# Supplementary Note: Sequential Single-Residue Edits in a Nanobody Against a Pentacotripeptide-Repeat Target

## Target, site and starting design

A phenylalanine lies at the heart of this site, on a helical surface where greasy side chains sit beside acidic and basic ones. It belongs to the pentacotripeptide-repeat region of PRORP domain-containing protein, from Saliceae. Repeats of this family are built from pairs of helices and are best known for binding RNA.

Target sequence: MDEAKELLSQMSEKELTPNTVTYNTLMHGMCQVRRLHEAQKFFKGMCSSGPLPNLMTYSIMLDGLCKHGHLDEALQLLKAMQERKIEADIILHTILIEGMFIAGKLEVAKELFSKLFTDGIQPTVQTYTVMIKGLLKEGLSDEAFKLFRKMEDDGFLLNSCSYNVIIQGFLQNHDSTTAVQLIDEMVGKRFSADSSTFQMLLDLESNDEIISRFLRGSSQHRKMK

The binder was a nanobody, a single antibody domain that meets its target mainly through three loops, CDR1, CDR2 and CDR3.

Starting design: QVQLQESGGGLVQAGGSLRLSCAASGNIDSSSIMGWYRQAPGKEREFVAGIVGSGATFYADSVKGRFTISRDNAKNTVYLQMNSLKPEDTAVYYCAVKILGSRRSGGGFDYWGQGTQVTVSS

A model of the two together, with the target as the first chain:
């Protein structure tokens, strides 16, 4: 924190003007190390005497506020962004949907997601991943799986990270059948389970016959090809 | 009841290769899970690679494409082929074995080796 303030001071002394990207980078870094209050002070300073905040600026601060459980402050900031007529993009909508899940507002998160389609805004793989993870956290395994299949039917291509996050969600929701099915699909697409997914499989195998048979490899579904 | 002995560590220049071996002795079968973990100075032990009874392999993102885990069930030995080594691969590498169906809470590995040092110089 003090190093970031010193850097800005040194830039001023050398007649270097910090731009919006500089402020955004510093605020994002502060949020990543859980120094949200300092990021908020930098944002306030940016608004009063720095470059104009842009959509990325608001996205960084809204994401930080939501992830730290400051929903009321996030909603106030969103209102301020709207008063400046800055249009939200899919990245910001995804941040807000995730924020509602973190705050325990399941029905609001679903409404925000549905509104994307009504407004003609295209979801991304990340948008679907946030929804699926949120539904699984709420124990809605069937609904999450239907949404996963809809994402595939709509032609979205998952990456290794999205597969692993989704699989971990099904494991945590005790849906081992779906998790193993998705692991097989992921491997078939030349992706692999990450360390977190592997550790979850190890944690579950002694109390879960489906996981144990998957790890053993000498099972009826191997013979079925 | 299971003893693990790692070998094959050493000093290597960046871009080089090493092959680690871990021989397991005692009551172990082909259904067991074998893995490699590493611990760099000042860091927590982290997963590197795993291989399960079916032969399926698992890798940490930091080593995928560079490291290959394999096993020889006749010798009860697991291998880690490490290619394109980087200075950040410097660590003590630990072999681990989990016996399926163990009642260990938290899903940890049942047996660990003493470790072998891998040092990658720039």
């Amino acid at each position: 924190m003090d190093e970031a303030k010193e850097l800005l001071s040194q830039m001023s002394e050398k007649e270097l003007t910090p731009n919006t990207v500089t402020y955004n980078t510093l605020m994002h870094g502060m949020c990543q190390v859980r120094r949200l209050h300092e990021a908020q002070k930098f944002f306030k300073g940016m608004c009063s005497s720095g470059p104009l905040p842009n959509l990325m600026t608001y996205s960084i601060m809204l994401d930080g506020l939501c992830k730290h459980g400051h929903l009321d402050e996030a909603l106030q900031l969103l209102k301020a962004m709207q008063e400046r007529k800055i249009e939200a993009d899919i990245i910001l909508h995804t941040i807000l949907i995730e924020g509602m899940f973190i705050a325990g507002k399941l029905e609001v998160a679903k409404e925000l997601f549905s509104k994307l389609f009504t407004d003609g805004i295209q979801p991304t793989v990340q948008t679907y991943t946030v929804m699926i993870k949120g539904l699984l956290k709420e124990g809605l395994s069937d609904e999450a799986f239907k949404l996963f299949r809809k994402m595939e039917d709509d032609g979205f291509l998952l990456n290794s990270c999205s597969y692993n996050v989704i699989i971990q969600g099904f494991l945590q929701n005790h849906d081992s059948t779906t998790a193993v099915q998705l692991i097989d699909e992921m491997v078939g697409k030349r992706f692999s389970a990450d360390s977190s997914t592997f550790q979850m499989l190890l944690d579950l195998e002694s109390n879960d016959e489906i996981i144990s048979r998957f790890l053993r490899g000498s099972s009826q579904h191997r013979k079925m090809k | 009841q299971v003893q693990l002995q790692e070998s094959g560590g050493g000093l290597v220049q960046a871009g080089g290769s090493l092959r680690l071996s871990c021989a397991a002795s005692g009551n172990i079968d082909s259904s067991s899970i074998m893995g490699w973990y590493r611990q760099a100075p000042g860091k927590e032990r982290e997963f590197v690679a795993g291989i399960v009874g079916s032969g399926a392999t698992f890798y940490a993102d930091s080593v995928k494409g560079r490291f290959t885990i394999s096993r020889d069930n006749a010798k009860n030995t697991v291998y880690l082929q490490m290619n394109s080594l980087k200075p950040e691969d410097t660590a003590v590498y630990y072999c681990a074995v989990k016996i399926l169906g163990s009642r260990r809470s938290g899903g940890g590995f049942d047996y660990w080796g003493q470790g072998t040092q891998v040092t990658v110089s720039s």

Both chains are numbered sequentially from their first residue, so binder numbers do not follow an antibody scheme. No laboratory measurements were made: the structures and the binding outcomes were all computed.

The phenylalanine is target Phe198. In the starting model, binder Ile33 (CDR1), Phe47 (framework), Phe58 (CDR2) and Phe109 (CDR3) all packed against it. Nearby, binder Lys98 formed a salt bridge with target Glu205, and binder Leu100 lay against target Glu205, Leu215 and Arg216. In CDR2, Val52 packed on target Leu215, while the backbones of Gly53 and Ser54 hydrogen-bonded to the target's backbone there.

Each trial changed one binder residue in the incumbent, the best design so far. An edit was carried forward only if the result replaced the incumbent.

## Trial 1: p.Tyr59His

This edit replaced a CDR2 tyrosine that made only light contact with target Ala193, Asp194 and Ser195. The edited design was neither a better nor a poorer predicted binder, and the incumbent stayed as it was. His59 touched target Ser192, Ala193 and Asp194 just as lightly. One marginal contact had probably been exchanged for another.

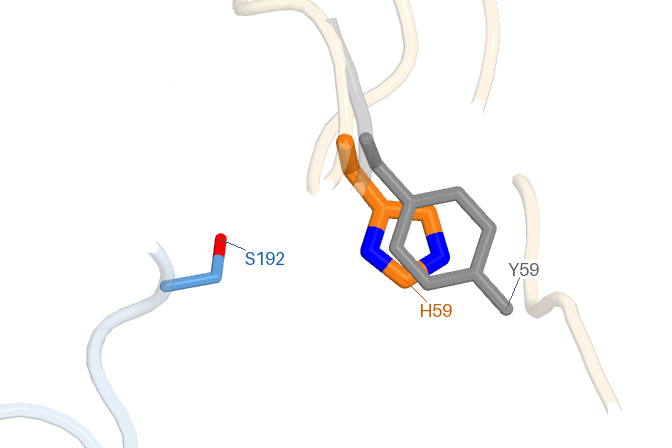
Close-up of p.Tyr59His, with the old side chain in gray, the new one in orange and target Ser192 in blue. The close-ups each come from a single predicted structure, whose polar contacts are dashed; a bond that most other predictions lack is treated as absent in the text.

## Trial 2: p.Gly107Arg

Gly107, in CDR3, grazed target Gln199, Leu202 and Asp203. Replacing it with arginine left predicted binding about level, so the incumbent was kept. Arg107 now packed on target Asp203, and binder Lys64 gained a hydrogen bond to target Ser192. Opposite charges make the arginine's position plausible, but the added contacts brought no predicted gain, and the model does not show why.

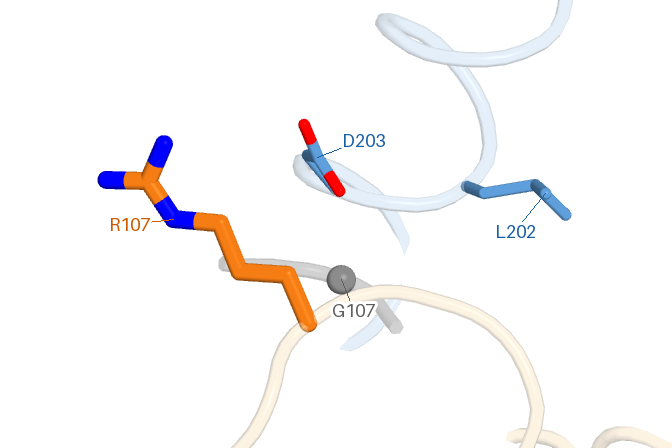
Close-up of p.Gly107Arg beside target Leu202 and Asp203.

## Trial 3: p.Phe109Val

Here the edit fell on the CDR3 phenylalanine that packed on target Phe198 and Leu202. It made no real difference to predicted binding, and Phe109 remained in the incumbent. The shorter Val109 kept no steady contact with the target. The packing lost with the aromatic ring may therefore have contributed little to the prediction.

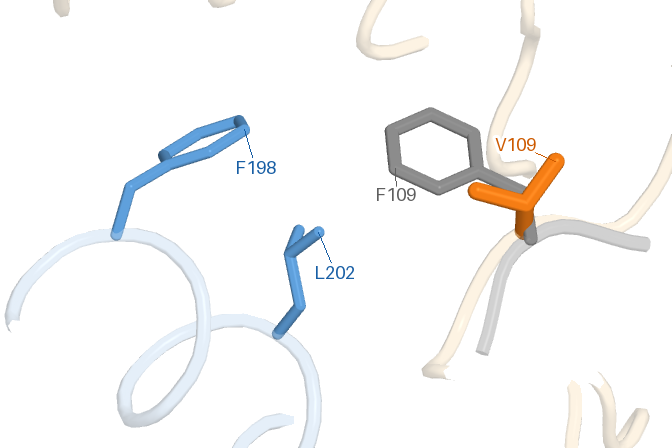
Close-up of p.Phe109Val beside target Phe198 and Leu202.

## Trial 4: p.Phe58Glu

Phe58, in CDR2, packed on target Ala193, Phe198 and Leu201. With glutamate in its place, the design was a much poorer predicted binder, and the edit was dropped. The modelling no longer settled on a trustworthy arrangement of the two proteins, so no new contacts can be read. A likely reason is that the edit put a negative charge where the target offers mostly nonpolar surface.

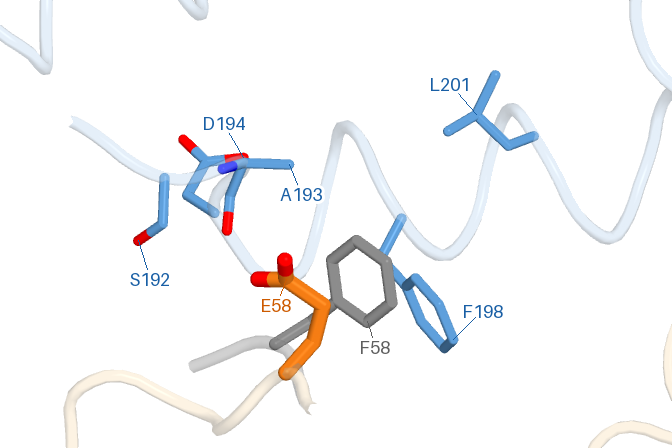
Close-up of p.Phe58Glu beside target Ser192, Ala193, Asp194, Phe198 and Leu201.

## Trial 5: p.Lys98Tyr

Lys98, in CDR3, packed on target Leu202 and Glu205 and formed a salt bridge with Glu205. The tyrosine design matched the incumbent in predicted binding but did not replace it. Tyr98 hydrogen-bonded to target Glu205 and packed against it, although the salt bridge was gone, as was the hydrogen bond from the backbone of binder Gly101 to the same glutamate. Tyrosine is polar as well as aromatic, which may have let it make up for the missing charge.

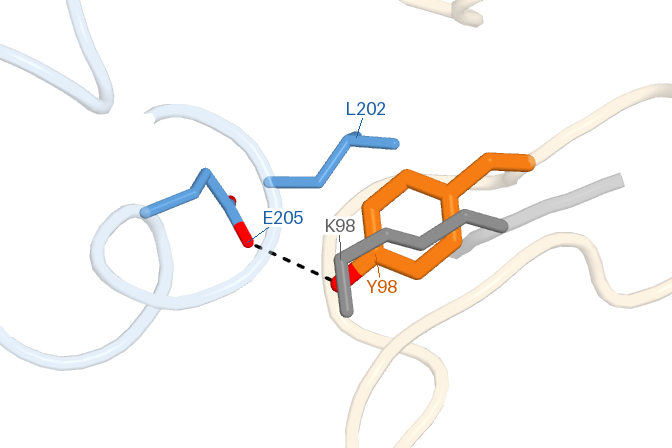
Close-up of p.Lys98Tyr beside target Leu202 and Glu205.

## Trial 6: p.Ile33Trp

The edited residue was the CDR1 isoleucine, which packed on target Phe198 and Leu202. Tryptophan was predicted to impair binding severely, and Ile33 was retained. No dependable pose emerged, so the fate of the individual contacts is unknown. Tryptophan is nonpolar enough for such a surface but much larger than isoleucine, and its bulk is the likelier problem.

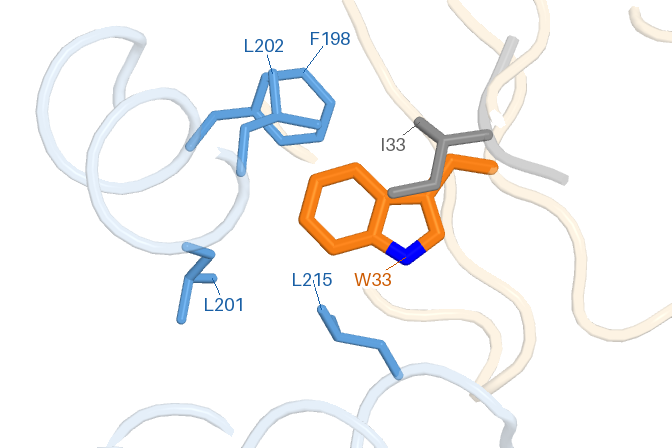
Close-up of p.Ile33Trp beside target Phe198, Leu201, Leu202 and Leu215.

## Trial 7: p.Gly107Thr

This trial returned to Gly107, still a glycine in the incumbent and still only brushing target Gln199, Leu202 and Asp203. Threonine gave a predicted binder of about equal standing, and the incumbent did not change. The backbone of Thr107 hydrogen-bonded to target Gln199. Because that bond did not involve the threonine side chain, it says little in favor of threonine itself.

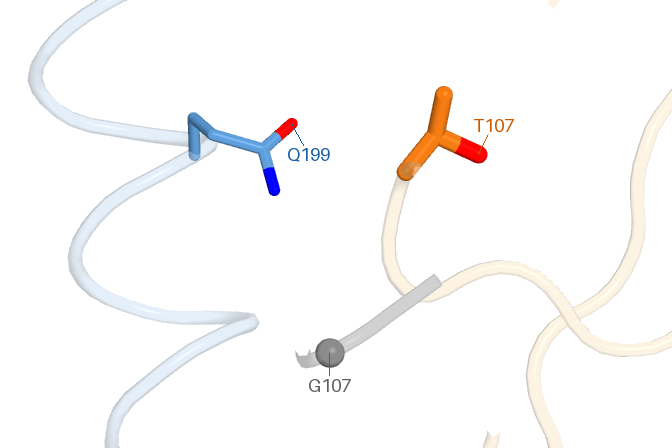
Close-up of p.Gly107Thr beside target Gln199, with the old binder laid onto the new pose.

## Trial 8: p.Leu100Tyr

Leu100, in CDR3, packed on target Glu205, Leu215 and Arg216. Changing it to tyrosine neither improved nor impaired predicted binding, and leucine stayed in place. Tyr100 still packed on target Glu205 and Arg216 but gave up Leu215. A large side chain with some polar character probably suits this mixed surface about as well as leucine does.

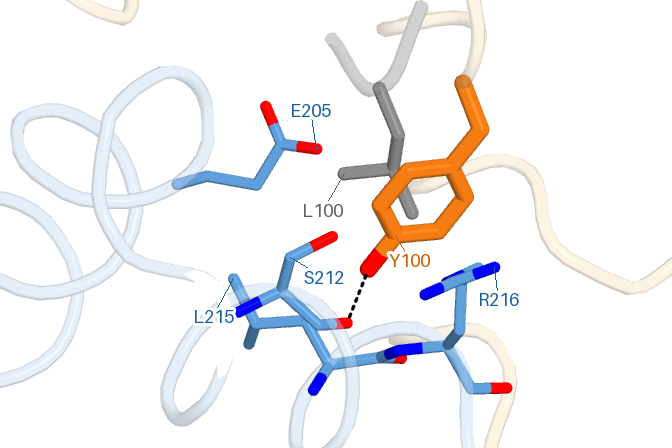
Close-up of p.Leu100Tyr beside target Glu205, Ser212, Leu215 and Arg216.

## Trial 9: p.Gly106His

Gly106, in CDR3, lay at the margin of the interface, in slight contact with target Gln199 and Asp203. The histidine design ranked level with the incumbent in predicted binding, and the edit was not kept. His106 made no lasting contact with the target. With so little touching before or after, a flat result is unsurprising.

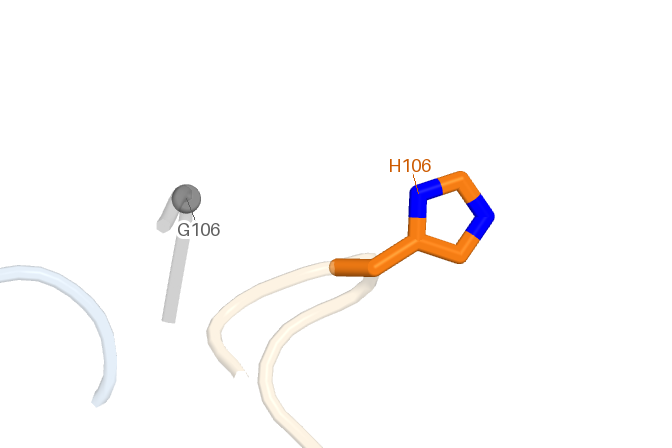
Close-up of p.Gly106His, with the old binder laid onto the new pose and no target residue near enough to be drawn.

## Trial 10: p.Phe109Trp

Position 109 was edited again, starting from the phenylalanine that packed on target Phe198 and Leu202. Tryptophan produced no meaningful shift in predicted binding, and the incumbent stood. Trp109 packed on the same two target residues. One nonpolar aromatic had replaced another, which probably explains the similar result.

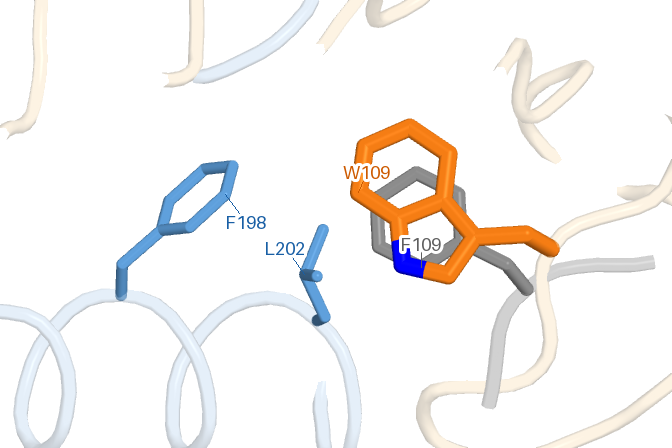
Close-up of p.Phe109Trp beside target Phe198 and Leu202.

## Trial 11: p.Phe109Leu

The same phenylalanine, with the same packing on target Phe198 and Leu202, was next changed to leucine. This design was a better predicted binder and became the incumbent, so Leu109 was carried forward. Leu109 itself only skimmed target Leu202, while the backbone of binder Tyr59 gained a hydrogen bond with the backbone of target Ala193. Loss of packing cannot account for the gain, since valine lost it too without benefit. The new backbone bond may have helped, but the contacts do not settle the matter.

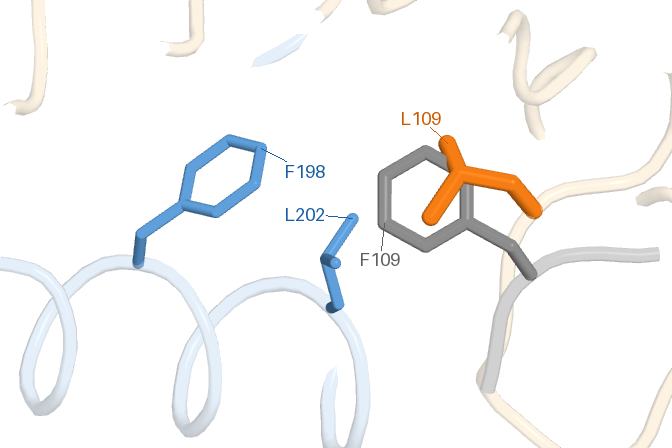
Close-up of p.Phe109Leu beside target Phe198 and Leu202.

## Trial 12: p.Gly55Ile

Gly55, in CDR2, was in faint contact with target Arg222. Putting isoleucine there made a far poorer predicted binder, and glycine was kept. The modelled complex lost its reliable pose, leaving no new contacts to describe. Glycine has no side chain, so the likely fault is the bulk that isoleucine added at a close approach.

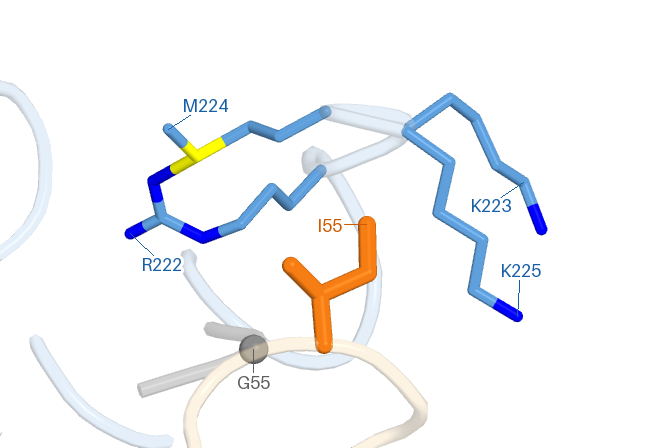
Close-up of p.Gly55Ile beside target Arg222, Lys223, Met224 and Lys225.

## Trial 13: p.Ala56Leu

Ala56, in CDR2, came only lightly against target Val187 and Phe214. The leucine edit was predicted to improve binding and was carried forward alongside Leu109. Leu56 packed firmly on both target residues. Elsewhere, binder Arg103 gained a hydrogen bond to target Asn207, and binder Ile33 lost its packing on target Leu215. The larger nonpolar side chain, meeting nonpolar neighbors, is the most likely source of the gain.

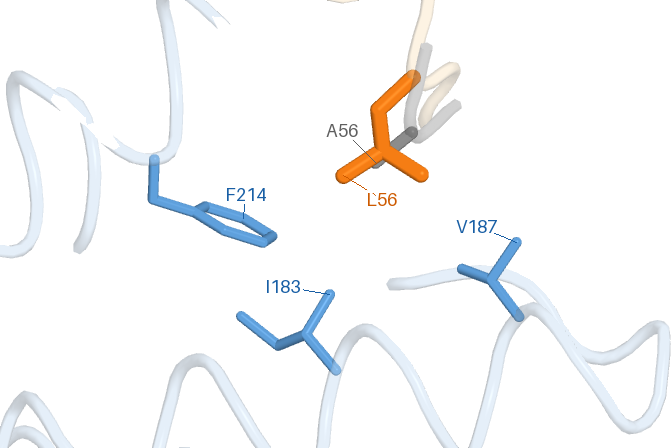
Close-up of p.Ala56Leu beside target Ile183, Val187 and Phe214.

## Trial 14: p.Ser102His

Ser102, in CDR3, was in marginal contact with target Glu205 and Ser206. Histidine left the design on a par with the incumbent in predicted binding, and serine was retained. His102 touched the same two residues, no more firmly than before. The larger ring evidently found no new partner, which fits the unchanged prediction.

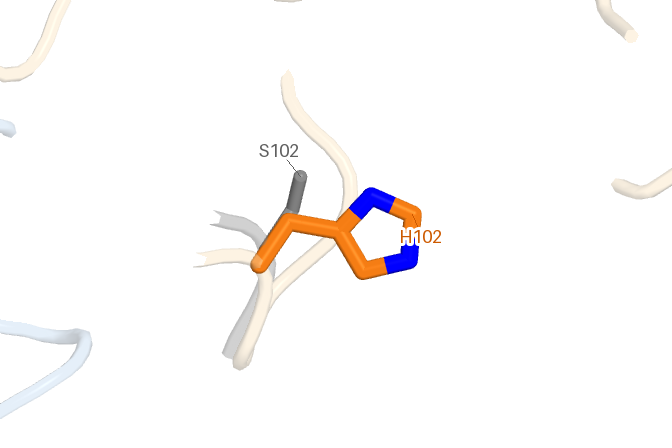
Close-up of p.Ser102His, with no target residue near enough to be drawn.

## Trial 15: p.Arg103His

The edit removed the CDR3 arginine that hydrogen-bonded to target Asn207 in the incumbent. Predicted binding held steady, and Arg103 was kept. His103 formed no stable contact with the target. The lost hydrogen bond had probably added little to the prediction.

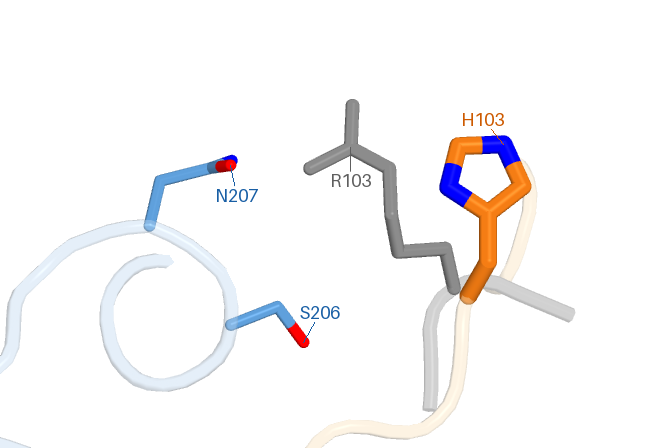
Close-up of p.Arg103His beside target Ser206 and Asn207.

## Trial 16: p.Ser30Ala

Ser30, in CDR1, had no steady contact with the target. Alanine gave a design equivalent to the incumbent as a predicted binder, and the edit was set aside. Ala30 made no steady contact either, though the backbone of binder Gly107 gained a hydrogen bond to target Gln199. A small side chain outside the main contacts would be expected to matter little.

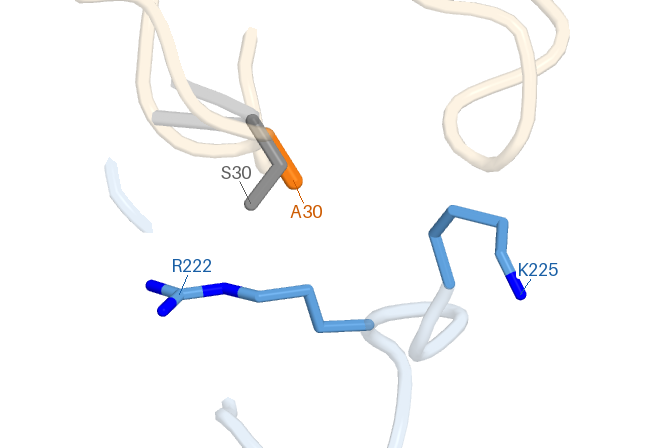
Close-up of p.Ser30Ala beside target Arg222 and Lys225.

## Trial 17: p.Val52Ala

Val52, in CDR2, packed on target Leu215. Its replacement by alanine yielded a better predicted binder, which became the incumbent with Leu109 and Leu56 also in place. Ala52 still packed on target Leu215. Nearby, Leu56 began packing on target Ile183 and gave up Val187, while Arg103 lost its hydrogen bond to target Asn207. The smaller side chain may have given neighboring Leu56 room to resettle, though the contacts do not prove it.

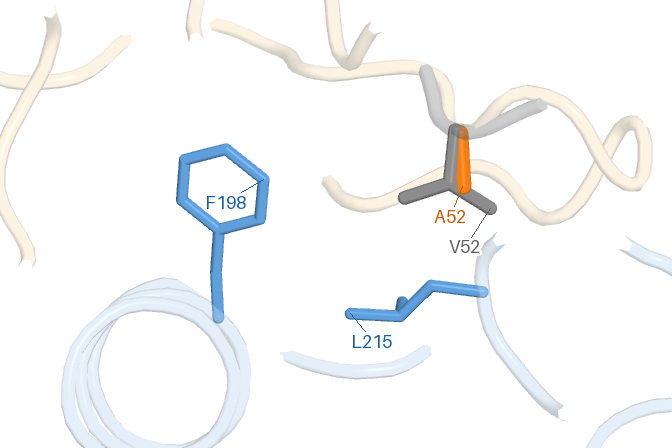
Close-up of p.Val52Ala beside target Phe198 and Leu215.

## Final design

The best design carried three edits, p.Val52Ala, p.Ala56Leu and p.Phe109Leu, and was a far better predicted binder than the starting design. Confidence in its modelled interface was moderate.

Final design: QVQLQESGGGLVQAGGSLRLSCAASGNIDSSSIMGWYRQAPGKEREFVAGIAGSGLTFYADSVKGRFTISRDNAKNTVYLQMNSLKPEDTAVYYCAVKILGSRRSGGGLDYWGQGTQVTVSS

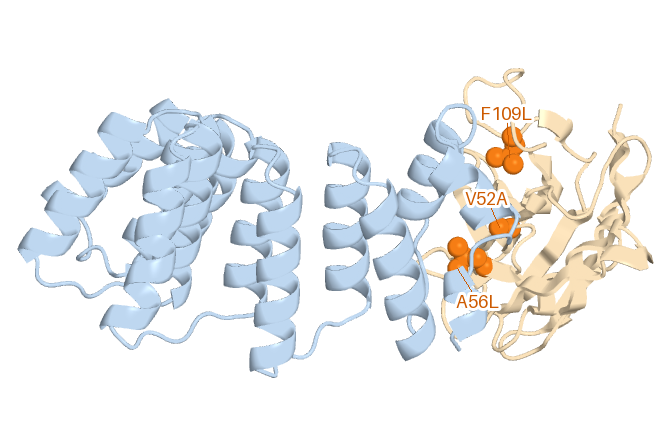
The whole final complex, with the target in pale blue, the binder in pale orange and the side chains that differ from the start (Ala52, Leu56 and Leu109) as orange spheres.

## What this target wants from a binder

The predictions favor a nonpolar core around target Phe198. At position 58, they favor keeping phenylalanine and avoiding a negative charge. At 33, isoleucine is preferred to the much bulkier tryptophan. Phe47 packs there too, but was never varied.

In CDR2, the predictions favor leucine at 56, where it reaches target Ile183 and Phe214, and a small alanine at 52 against Leu215. The latter was tested only with Leu56 and Leu109 already present. Glycine looks best kept at 55, where isoleucine did badly. The backbone hydrogen bonds of Gly53 and Ser54 to Leu215 persisted in the final model, though neither residue was edited.

In CDR3, position 98 calls for a side chain that can engage target Glu205: lysine through charge, or tyrosine through a hydrogen bond and packing. Position 100 accepts leucine or tyrosine. Leucine is favored at 109, where phenylalanine, valine and tryptophan ranked alike, but the reason remains unclear.

Positions 30, 59, 102, 103, 106 and 107 tolerated the edits tried without a predicted gain, so they seem less promising places to seek improvement. Extra contacts at the rim, such as Arg107 on Asp203, did not pay off by themselves.